The binder covered a largely acidic surface of a bacterial pyridoxamine 5'-phosphate oxidase N-terminal domain-containing protein, where a helix, neighbouring loops and strands set hydrophobic side chains among aspartates and glutamates. Every structure described here, and every gain, loss or lack of change, was computed rather than measured.

Target sequence: MAMTSNEGRGMTPAERDEFLTTTKIFAKISTVNENGVPSISPVWYTWDGESFLIISKERTGMVKNLRRDPRCGLLIDNPTLPYKRLSAQCEVEFLEDFDVIEPMTEMILRYLGPEGMTYGESTFQFPRVPFLLHPVKMTTWNGGGFDRTFTRDTVWTEVK

Starting minibinder, 72 residues: GSEEEEKNAKKLRNIRLRIRHAESLIKYMTENPLPSNAKDAEYAIAFYAERKDKLEDAKETLEAILASSSSQ

This is the structural model for those sequences.
Amino acid sequence: MAMTSNEGRGMTPAERDEFLTTTKIFAKISTVNENGVPSISPVWYTWDGESFLIISKERTGMVKNLRRDPRCGLLIDNPTLPYKRLSAQCEVEFLEDFDVIEPMTEMILRYLGPEGMTYGESTFQFPRVPFLLHPVKMTTWNGGGFDRTFTRDTVWTEVK
Amino acid sequence: GSEEEEKNAKKLRNIRLRIRHAESLIKYMTENPLPSNAKDAEYAIAFYAERKDKLEDAKETLEAILASSSSQ
Repeated sequence: MAMTSNEGRGMTPAERDEFLTTTKIFAKISTVNENGVPSISPVWYTWDGESFLIISKERTGMVKNLRRDPRCGLLIDNPTLPYKRLSAQCEVEFLEDFDVIEPMTEMILRYLGPEGMTYGESTFQFPRVPFLLHPVKMTTWNGGGFDRTFTRDTVWTEVK
Repeated sequence: GSEEEEKNAKKLRNIRLRIRHAESLIKYMTENPLPSNAKDAEYAIAFYAERKDKLEDAKETLEAILASSSSQ
């Protein structure tokens, strides 16, 4: 379990799944450029209970970096109270023969709402690179400290 | 062989992912009516439902193939 009692609480698996599937927060993906300099890219995602699905445009620096080094960091954080956060160390799996229409449409509706369907029609003209990020380590924080309206839940946040 | 079994297992995993996304999308569209001029909501739901039905058929086929290959 990720968080110490002094910093509040980690998420249970149920709370993690709820956070990851109900927010409209971009994931921030860290990758390493060829010269060793870190790079950070914001992306839409979906969470399937085990891995993050990301659908990128073809010729991005992020995809180029991940093809060279499959390791990356991932951060999803709520910018308002309560400050819920998830950080992960991940390894990429590029998906072969994977039609993106359903997950891309779901992402469009989630992040842009129904008005984004016009964007969907135009954006499907471009090649897409679907990939999974498989977490190998995950650290979560279910909000605490600054959240005066948030009741601390010390029962499930035991440090492991 | 084992390489073919691994390919089929990945295909099945991918089909299950697409089915989950189709289910989630159909549920969303049913519960949240789309704007009337963004292609008829009924046609959109039917489009994704038909695609999901084909994925369910493909899923059943791959499940049968993998079960017969791995049965002990």

On the binder's first helix, Leu17 lay against target Asp48, Phe98 and Leu132, while His21 nestled among target Thr46, Leu53, Glu102 and Pro103 and hydrogen-bonded to Glu106. Binder Arg13, Arg18 and Arg51 formed salt bridges. In each round, a script made substitutions in the best design so far, called the parent.

## Round 1

Leu17Tyr and His21Tyr, both in the first helix, gave a far poorer predicted binder. The binder adopted a different pose, with Tyr17 against target Ile101 and Phe124, and Tyr21 in a patch including target Ile108, Met117 and Phe124. The larger rings may not have fitted the original site.

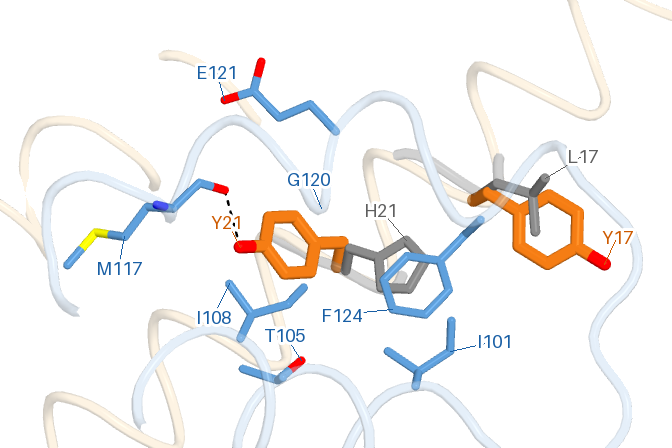
Leu17Tyr and His21Tyr near target Ile101, Met117 and Phe124, with the old binder laid onto the new pose, old side chains gray, new ones orange and target residues blue. Each close-up shows one of several predicted models, with close polar atoms joined by dashes; a bond that most other predictions lack is treated as absent in the text.

## Round 2

With Asn14His and Leu17Phe, the design was predicted to bind much more weakly. Both first-helix positions still touched target Phe98; His14 added target Leu95, and Phe17 exchanged target Leu132 for Leu53. Packing largely survived, so the contacts did not readily explain the loss.

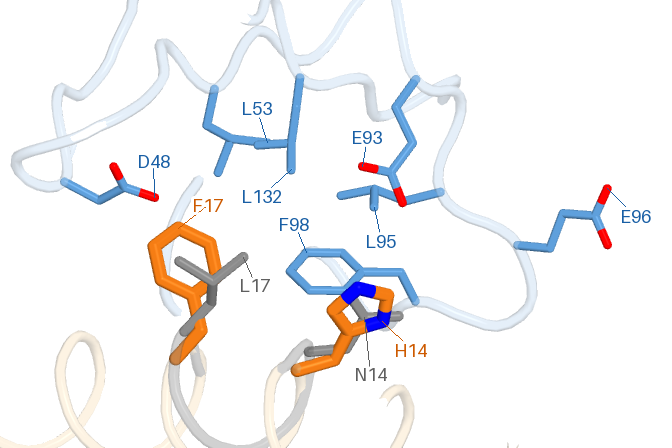
Asn14His and Leu17Phe beside target Leu53, Leu95, Phe98 and Leu132.

## Round 3

The first-helix pair Ala22His and Met29Ser was far inferior by the score. In the parent, Ala22 had only grazed target Glu102, and Met29 target Thr105 and Leu109. The variant could not be placed reliably on the target, leaving the cause unclear.

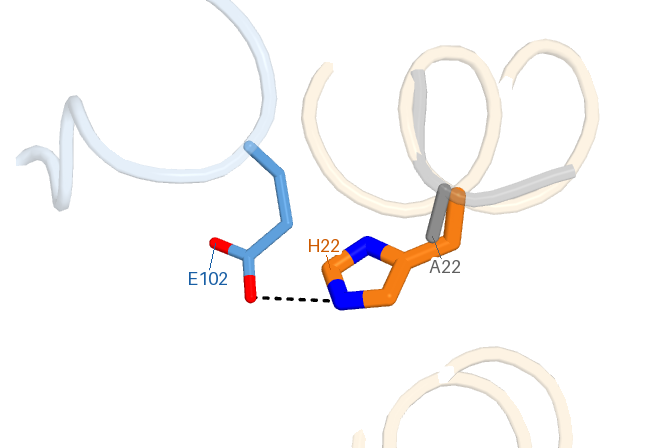
Ala22His beside target Glu102.

## Round 4

Ala41Lys and Tyr48Phe, in the second helix, produced a better predicted binder, which became the parent. Phe48 kept the tyrosine's packing against target Glu102 and Thr105 without its hydrogen bond to Thr105, suggesting that the hydroxyl was dispensable. Binder Pro35 also gained contact with target Glu115. Position 41 had no stable partner before or after, although lysine's charge might suit an acidic target. Neither substitution could be credited alone.

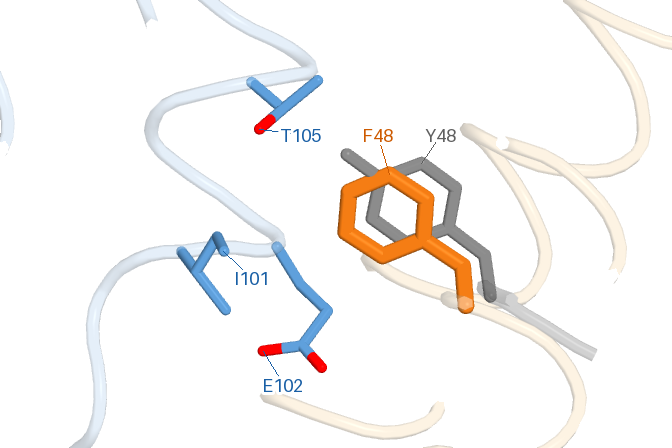
Tyr48Phe beside target Ile101, Glu102 and Thr105.

## Round 5

Arg18Trp, combined with Pro35Ser in the loop between the helices, was predicted to bind far more weakly than the new parent. Trp18 stayed against target Phe98 and Asp99 and hydrogen-bonded to the latter's backbone, but lacked arginine's salt bridge to target Glu102. Ser35 kept little of proline's contact with target Pro114 and Glu115. Either loss could have mattered.

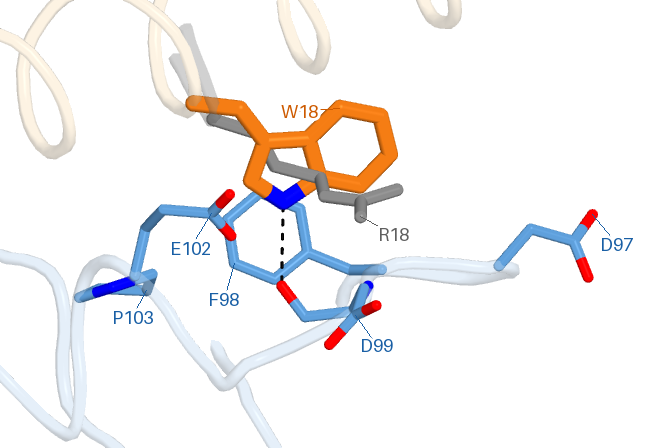
Arg18Trp near target Phe98, Asp99 and Glu102.

## Round 6

Leu17Trp and Arg51Tyr made a much poorer predicted binder, with no dependable pose. Tryptophan may have crowded leucine's site by target Phe98 and Leu132. On the second helix, a neutral tyrosine could not reproduce the salt bridges from Arg51 to target Asp99 and Glu102.

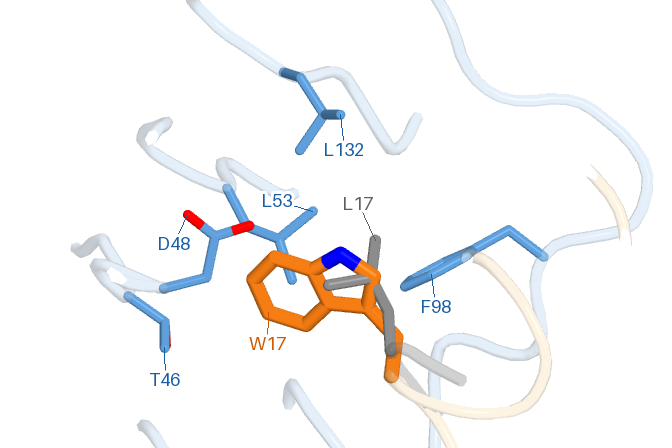
Leu17Trp near target Asp48, Leu53, Phe98 and Leu132.

## Round 7

The variant carrying Leu17Ile and the second-helix substitution Phe47Asn was markedly inferior by the score. Ile17 retained target Phe98 and Leu132 but lost Asp48. Position 47 moved from target Ile101 to Met117, and binder Phe48 left target Glu102 and Thr105. Altered branching at 17 or the loss of a hydrophobic ring at 47 may have loosened the fit.

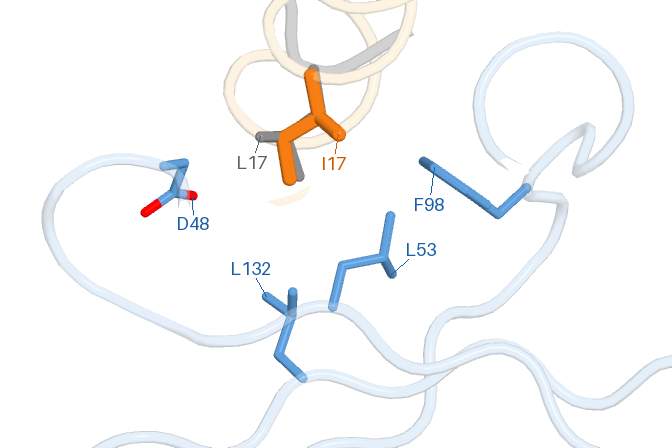
Leu17Ile among target Asp48, Leu53, Phe98 and Leu132.

## Round 8

Arg20Glu in the first helix, together with Phe48Trp, was predicted to bind much more weakly, and no reliable complex emerged. Arg20 had brushed target Asp48, which might repel a glutamate. Tryptophan may also have been too bulky for phenylalanine's place against target Glu102 and Thr105.

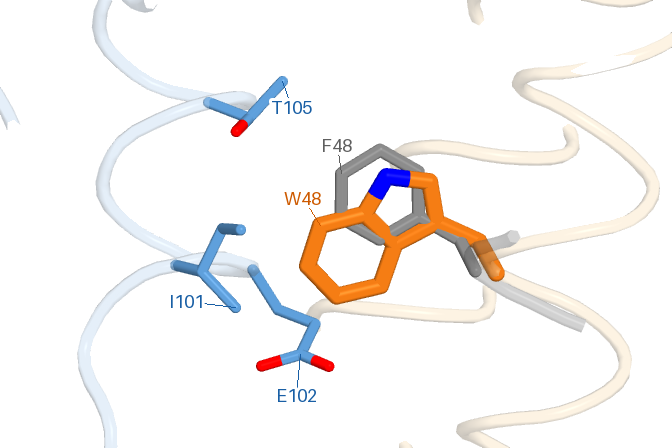
Phe48Trp, laid onto the parent's pose, near target Ile101, Glu102 and Thr105.

## Round 9

Leu17Val and Tyr28Gln yielded a poorer predicted binder. Of leucine's target partners, the shorter valine reached only Phe98. Farther along the first helix, Gln28 traded packing against target Leu109 for a hydrogen bond to Glu106. That bond and a new salt bridge from binder Arg20 to target Asp48 apparently did not make up for the lost packing.

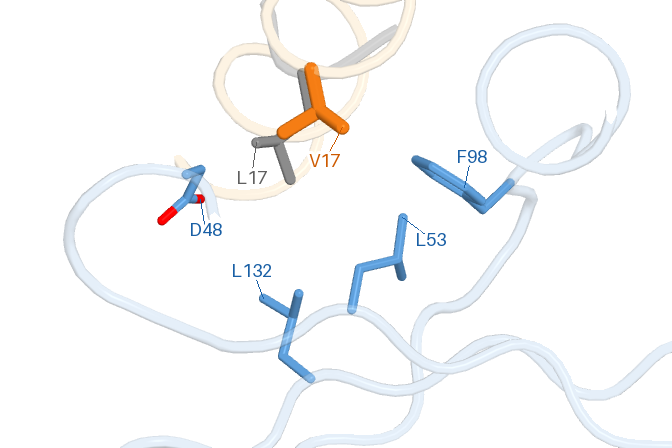
Leu17Val among target Asp48, Leu53, Phe98 and Leu132.

## Round 10

After Arg18Lys and Ser24Ala in the first helix, the design was far inferior by the score. Lys18 kept the positive charge but made no lasting contact, whereas arginine had engaged target Phe98, Asp99 and Glu102. Ala24 lacked the hydroxyl for serine's hydrogen bond to target Glu106. Charge alone seemed insufficient to preserve the contacts at 18, though the two effects were not separated.

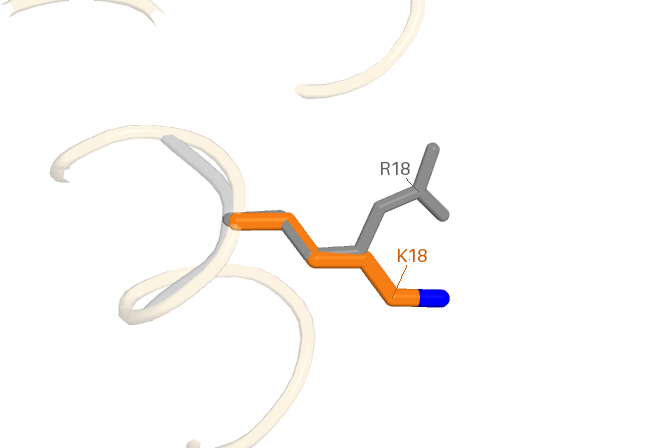
Arg18Lys, with the old binder laid onto the new pose and no target residue near enough to draw.

## Round 11

Introducing Leu17Glu and Phe48Arg gave a design predicted to bind more weakly. Glu17 gave up leucine's packing and brought a negative charge close to target Asp48, while Arg48 found no stable partner in place of target Glu102 and Thr105. Binder His21 also lost target Thr46 and Leu53. Charged side chains appeared ill suited to these packing roles.

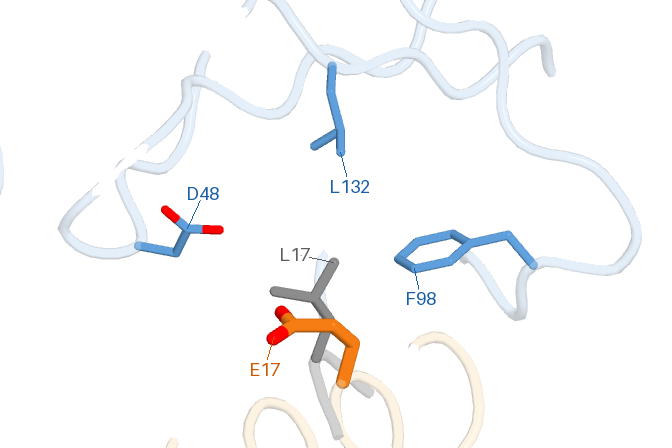
Leu17Glu near target Asp48, Phe98 and Leu132.

## Round 12

With Ala22Leu and Met29His, the design was predicted to bind more tightly, and both substitutions joined Lys41 and Phe48 in the parent. Leu22 rested against target Glu102, which alanine had scarcely reached; a glutamate's methylene groups can offer such a nonpolar surface. His29 made no persistent contact, where methionine had grazed target Leu109.

Elsewhere, binder Arg13 gained packing against target Leu132, Arg18 a salt bridge to target Asp99, and Ser36 a backbone hydrogen bond to target Glu115. Arg18 left target Phe98, however, and Phe48 left target Glu102 and Thr105. The gain may have reflected this wider adjustment as well as the new leucine contact.

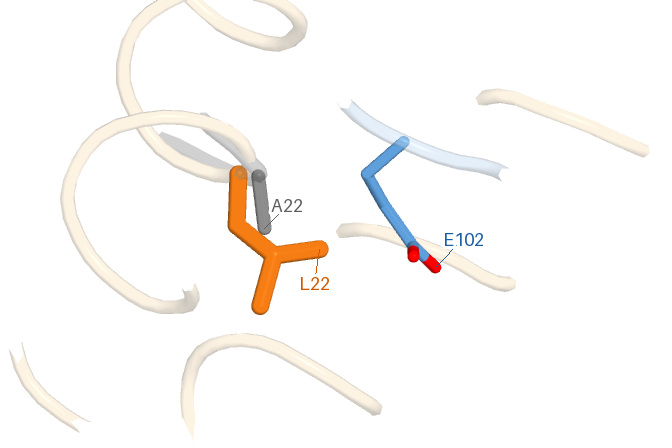
Ala22Leu beside target Glu102.

## Round 13

Asn8Arg in the first helix and Asn37Ser in the loop gave a far poorer predicted binder than the updated parent. Neither new residue held a target contact, and of the old pair only Asn37 had skimmed target Glu115. Yet the pose shifted, separating binder Leu17 from target Asp48 and breaking the bridge from binder Arg18 to target Asp99. The local contacts did not explain this movement.

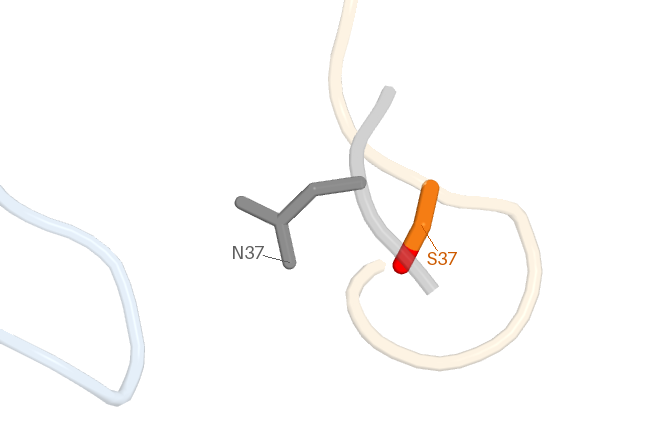
Asn37Ser, with the old binder laid onto the new pose and no target residue within drawing range.

## Round 14

Ser36Gly and Tyr43His were greatly inferior by the score, and the variant's placement was uncertain. In the parent, loop residue Ser36 had hydrogen-bonded to target Glu115, and second-helix Tyr43 had covered target Met117, Thr118 and Glu121. Glycine removed a hydroxyl and may have made the loop too flexible, while histidine offered a smaller ring.

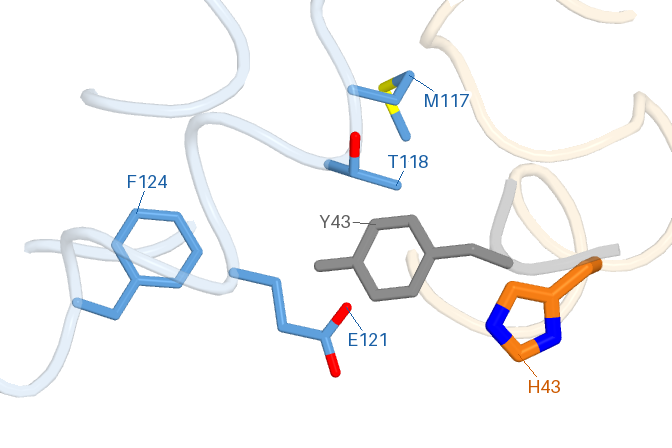
Tyr43His, laid onto the parent's pose, near target Met117, Thr118 and Glu121.

## Round 15

Pairing Tyr43His with Arg20Leu left predicted binding about unchanged, and the parent was retained. Leu20 lay against target Asp48 as arginine had, whereas His43 kept only a glancing contact with target Glu121. The tyrosine's packing thus seemed dispensable, pointing to Ser36Gly as the likelier cause of the previous loss, unless Leu20 had compensated here.

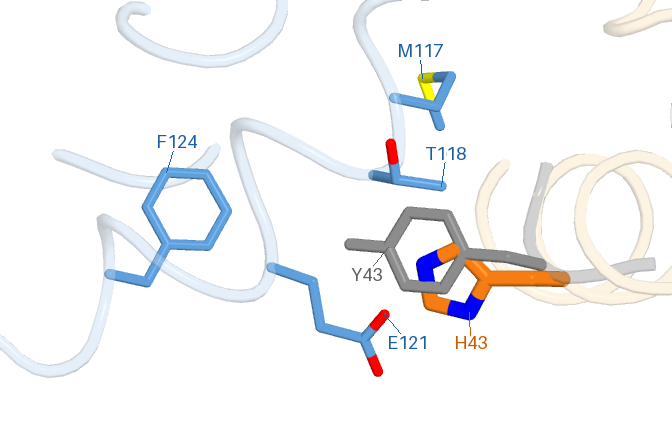
Tyr43His near target Met117, Thr118, Glu121 and Phe124.

## Round 16

Asn14Met and Ala44Leu resulted in a poorer predicted binder. Met14 kept target Phe98 and added Leu95, but lost asparagine's hydrogen bond to the target backbone at Glu96. On the second helix, Leu44 touched target Met117, as alanine already had. Despite new salt bridges elsewhere, binder Arg13 and Leu17 both lost target Leu132, suggesting that the larger side chains disturbed the fit.

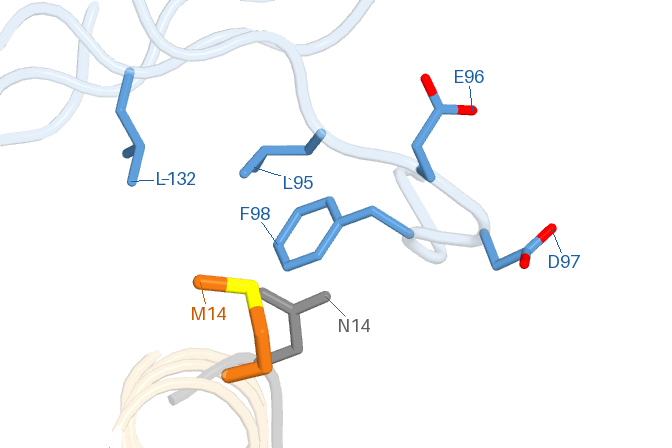
Asn14Met near target Leu95, Glu96 and Phe98.

## Round 17

The Arg20Lys and Pro35Trp variant was predicted to bind far more weakly. Lys20 remained against target Asp48 and added a salt bridge to Glu50. Trp35 met target Leu109 and Gly113 instead of proline's partners Pro114, Glu115 and Met117, and the pose shifted. Replacing a compact, rigid loop residue with a bulky one plausibly contributed.

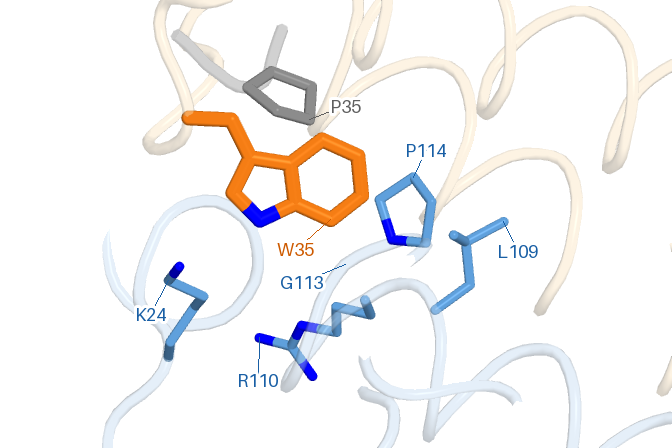
Pro35Trp near target Leu109, Gly113 and Pro114, with the old binder laid onto the new pose.

## Round 18

Two charge reversals, Arg13Glu and Arg51Glu, made a much poorer predicted binder that lacked a trustworthy pose. The arginines had paired with target Glu93 and Glu102, respectively, so glutamates probably turned attraction into repulsion.

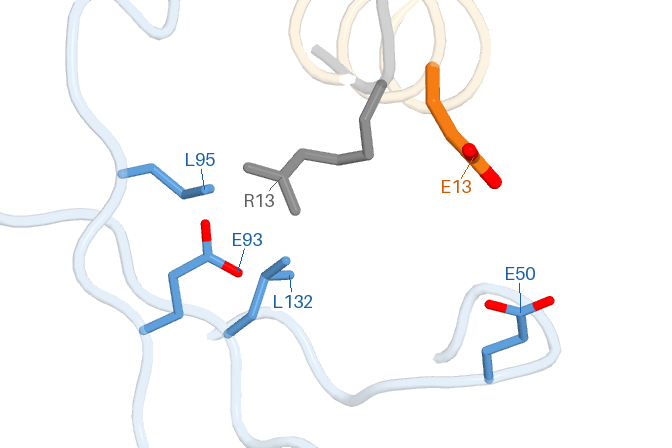
Arg13Glu, laid onto the parent's pose, near target Glu50, Glu93 and Leu132.

## Round 19

Lys10Gln and Phe47His proved far inferior by the score, and the binding arrangement was unresolved. First-helix Lys10 had only lightly touched target Glu93, whereas Phe47 had sat against target Ile101, Thr105 and Met117. A more polar ring may have suited that patch poorly, although the lost positive charge could also have mattered.

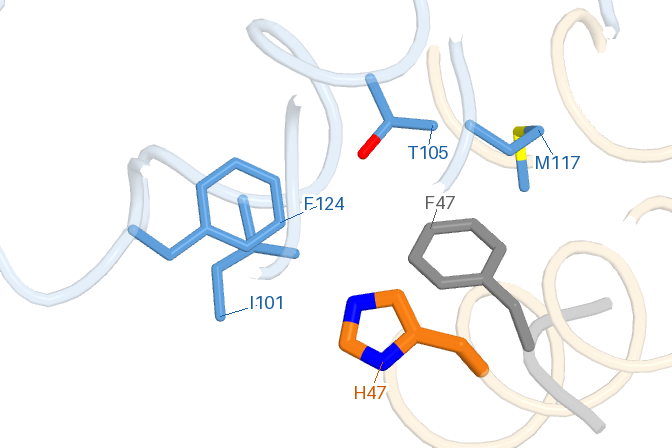
Phe47His, laid onto the parent's pose, near target Ile101, Thr105 and Met117.

## Final design and target preferences

The best predicted binder came from round 12 and differed from the start by Ala22Leu, Met29His, Ala41Lys and Tyr48Phe.

Final sequence: GSEEEEKNAKKLRNIRLRIRHLESLIKYHTENPLPSNAKDKEYAIAFFAERKDKLEDAKETLEAILASSSSQ

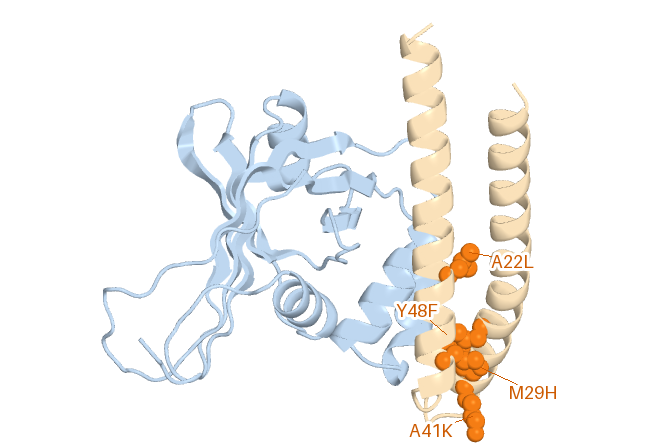
The final complex, with the target pale blue, the binder pale orange and side chains that differ from the start as orange spheres.

Because substitutions came in pairs, preferences at single positions remained inferences. The predictions favored leucine at binder position 17, against target Asp48, Phe98 and Leu132; every variant with an aromatic, beta-branched or acidic residue there fared worse. The best design also placed His21 among target Thr46, Leu53 and Pro103, Leu22 against target Glu102, Phe47 against target Ile101, Thr105 and Met117, and Phe48 against target Leu109 and Met117.

Around this core, the predictions favored arginines at binder positions 13, 18 and 51, facing target Glu93, Asp99 and Glu102. They also favored keeping small hydrogen-bonding residues, namely Asn14, Ser24 and Ser36 for target Glu96, Glu106 and Glu115, respectively, and a compact Pro35 against target Pro114. Binder positions 20 and 43 tolerated leucine and histidine together. The predictions argued against acidic residues facing the target's carboxylates, polar replacements for Phe47 or Phe48, and tryptophan at positions 17, 18, 35 or 48.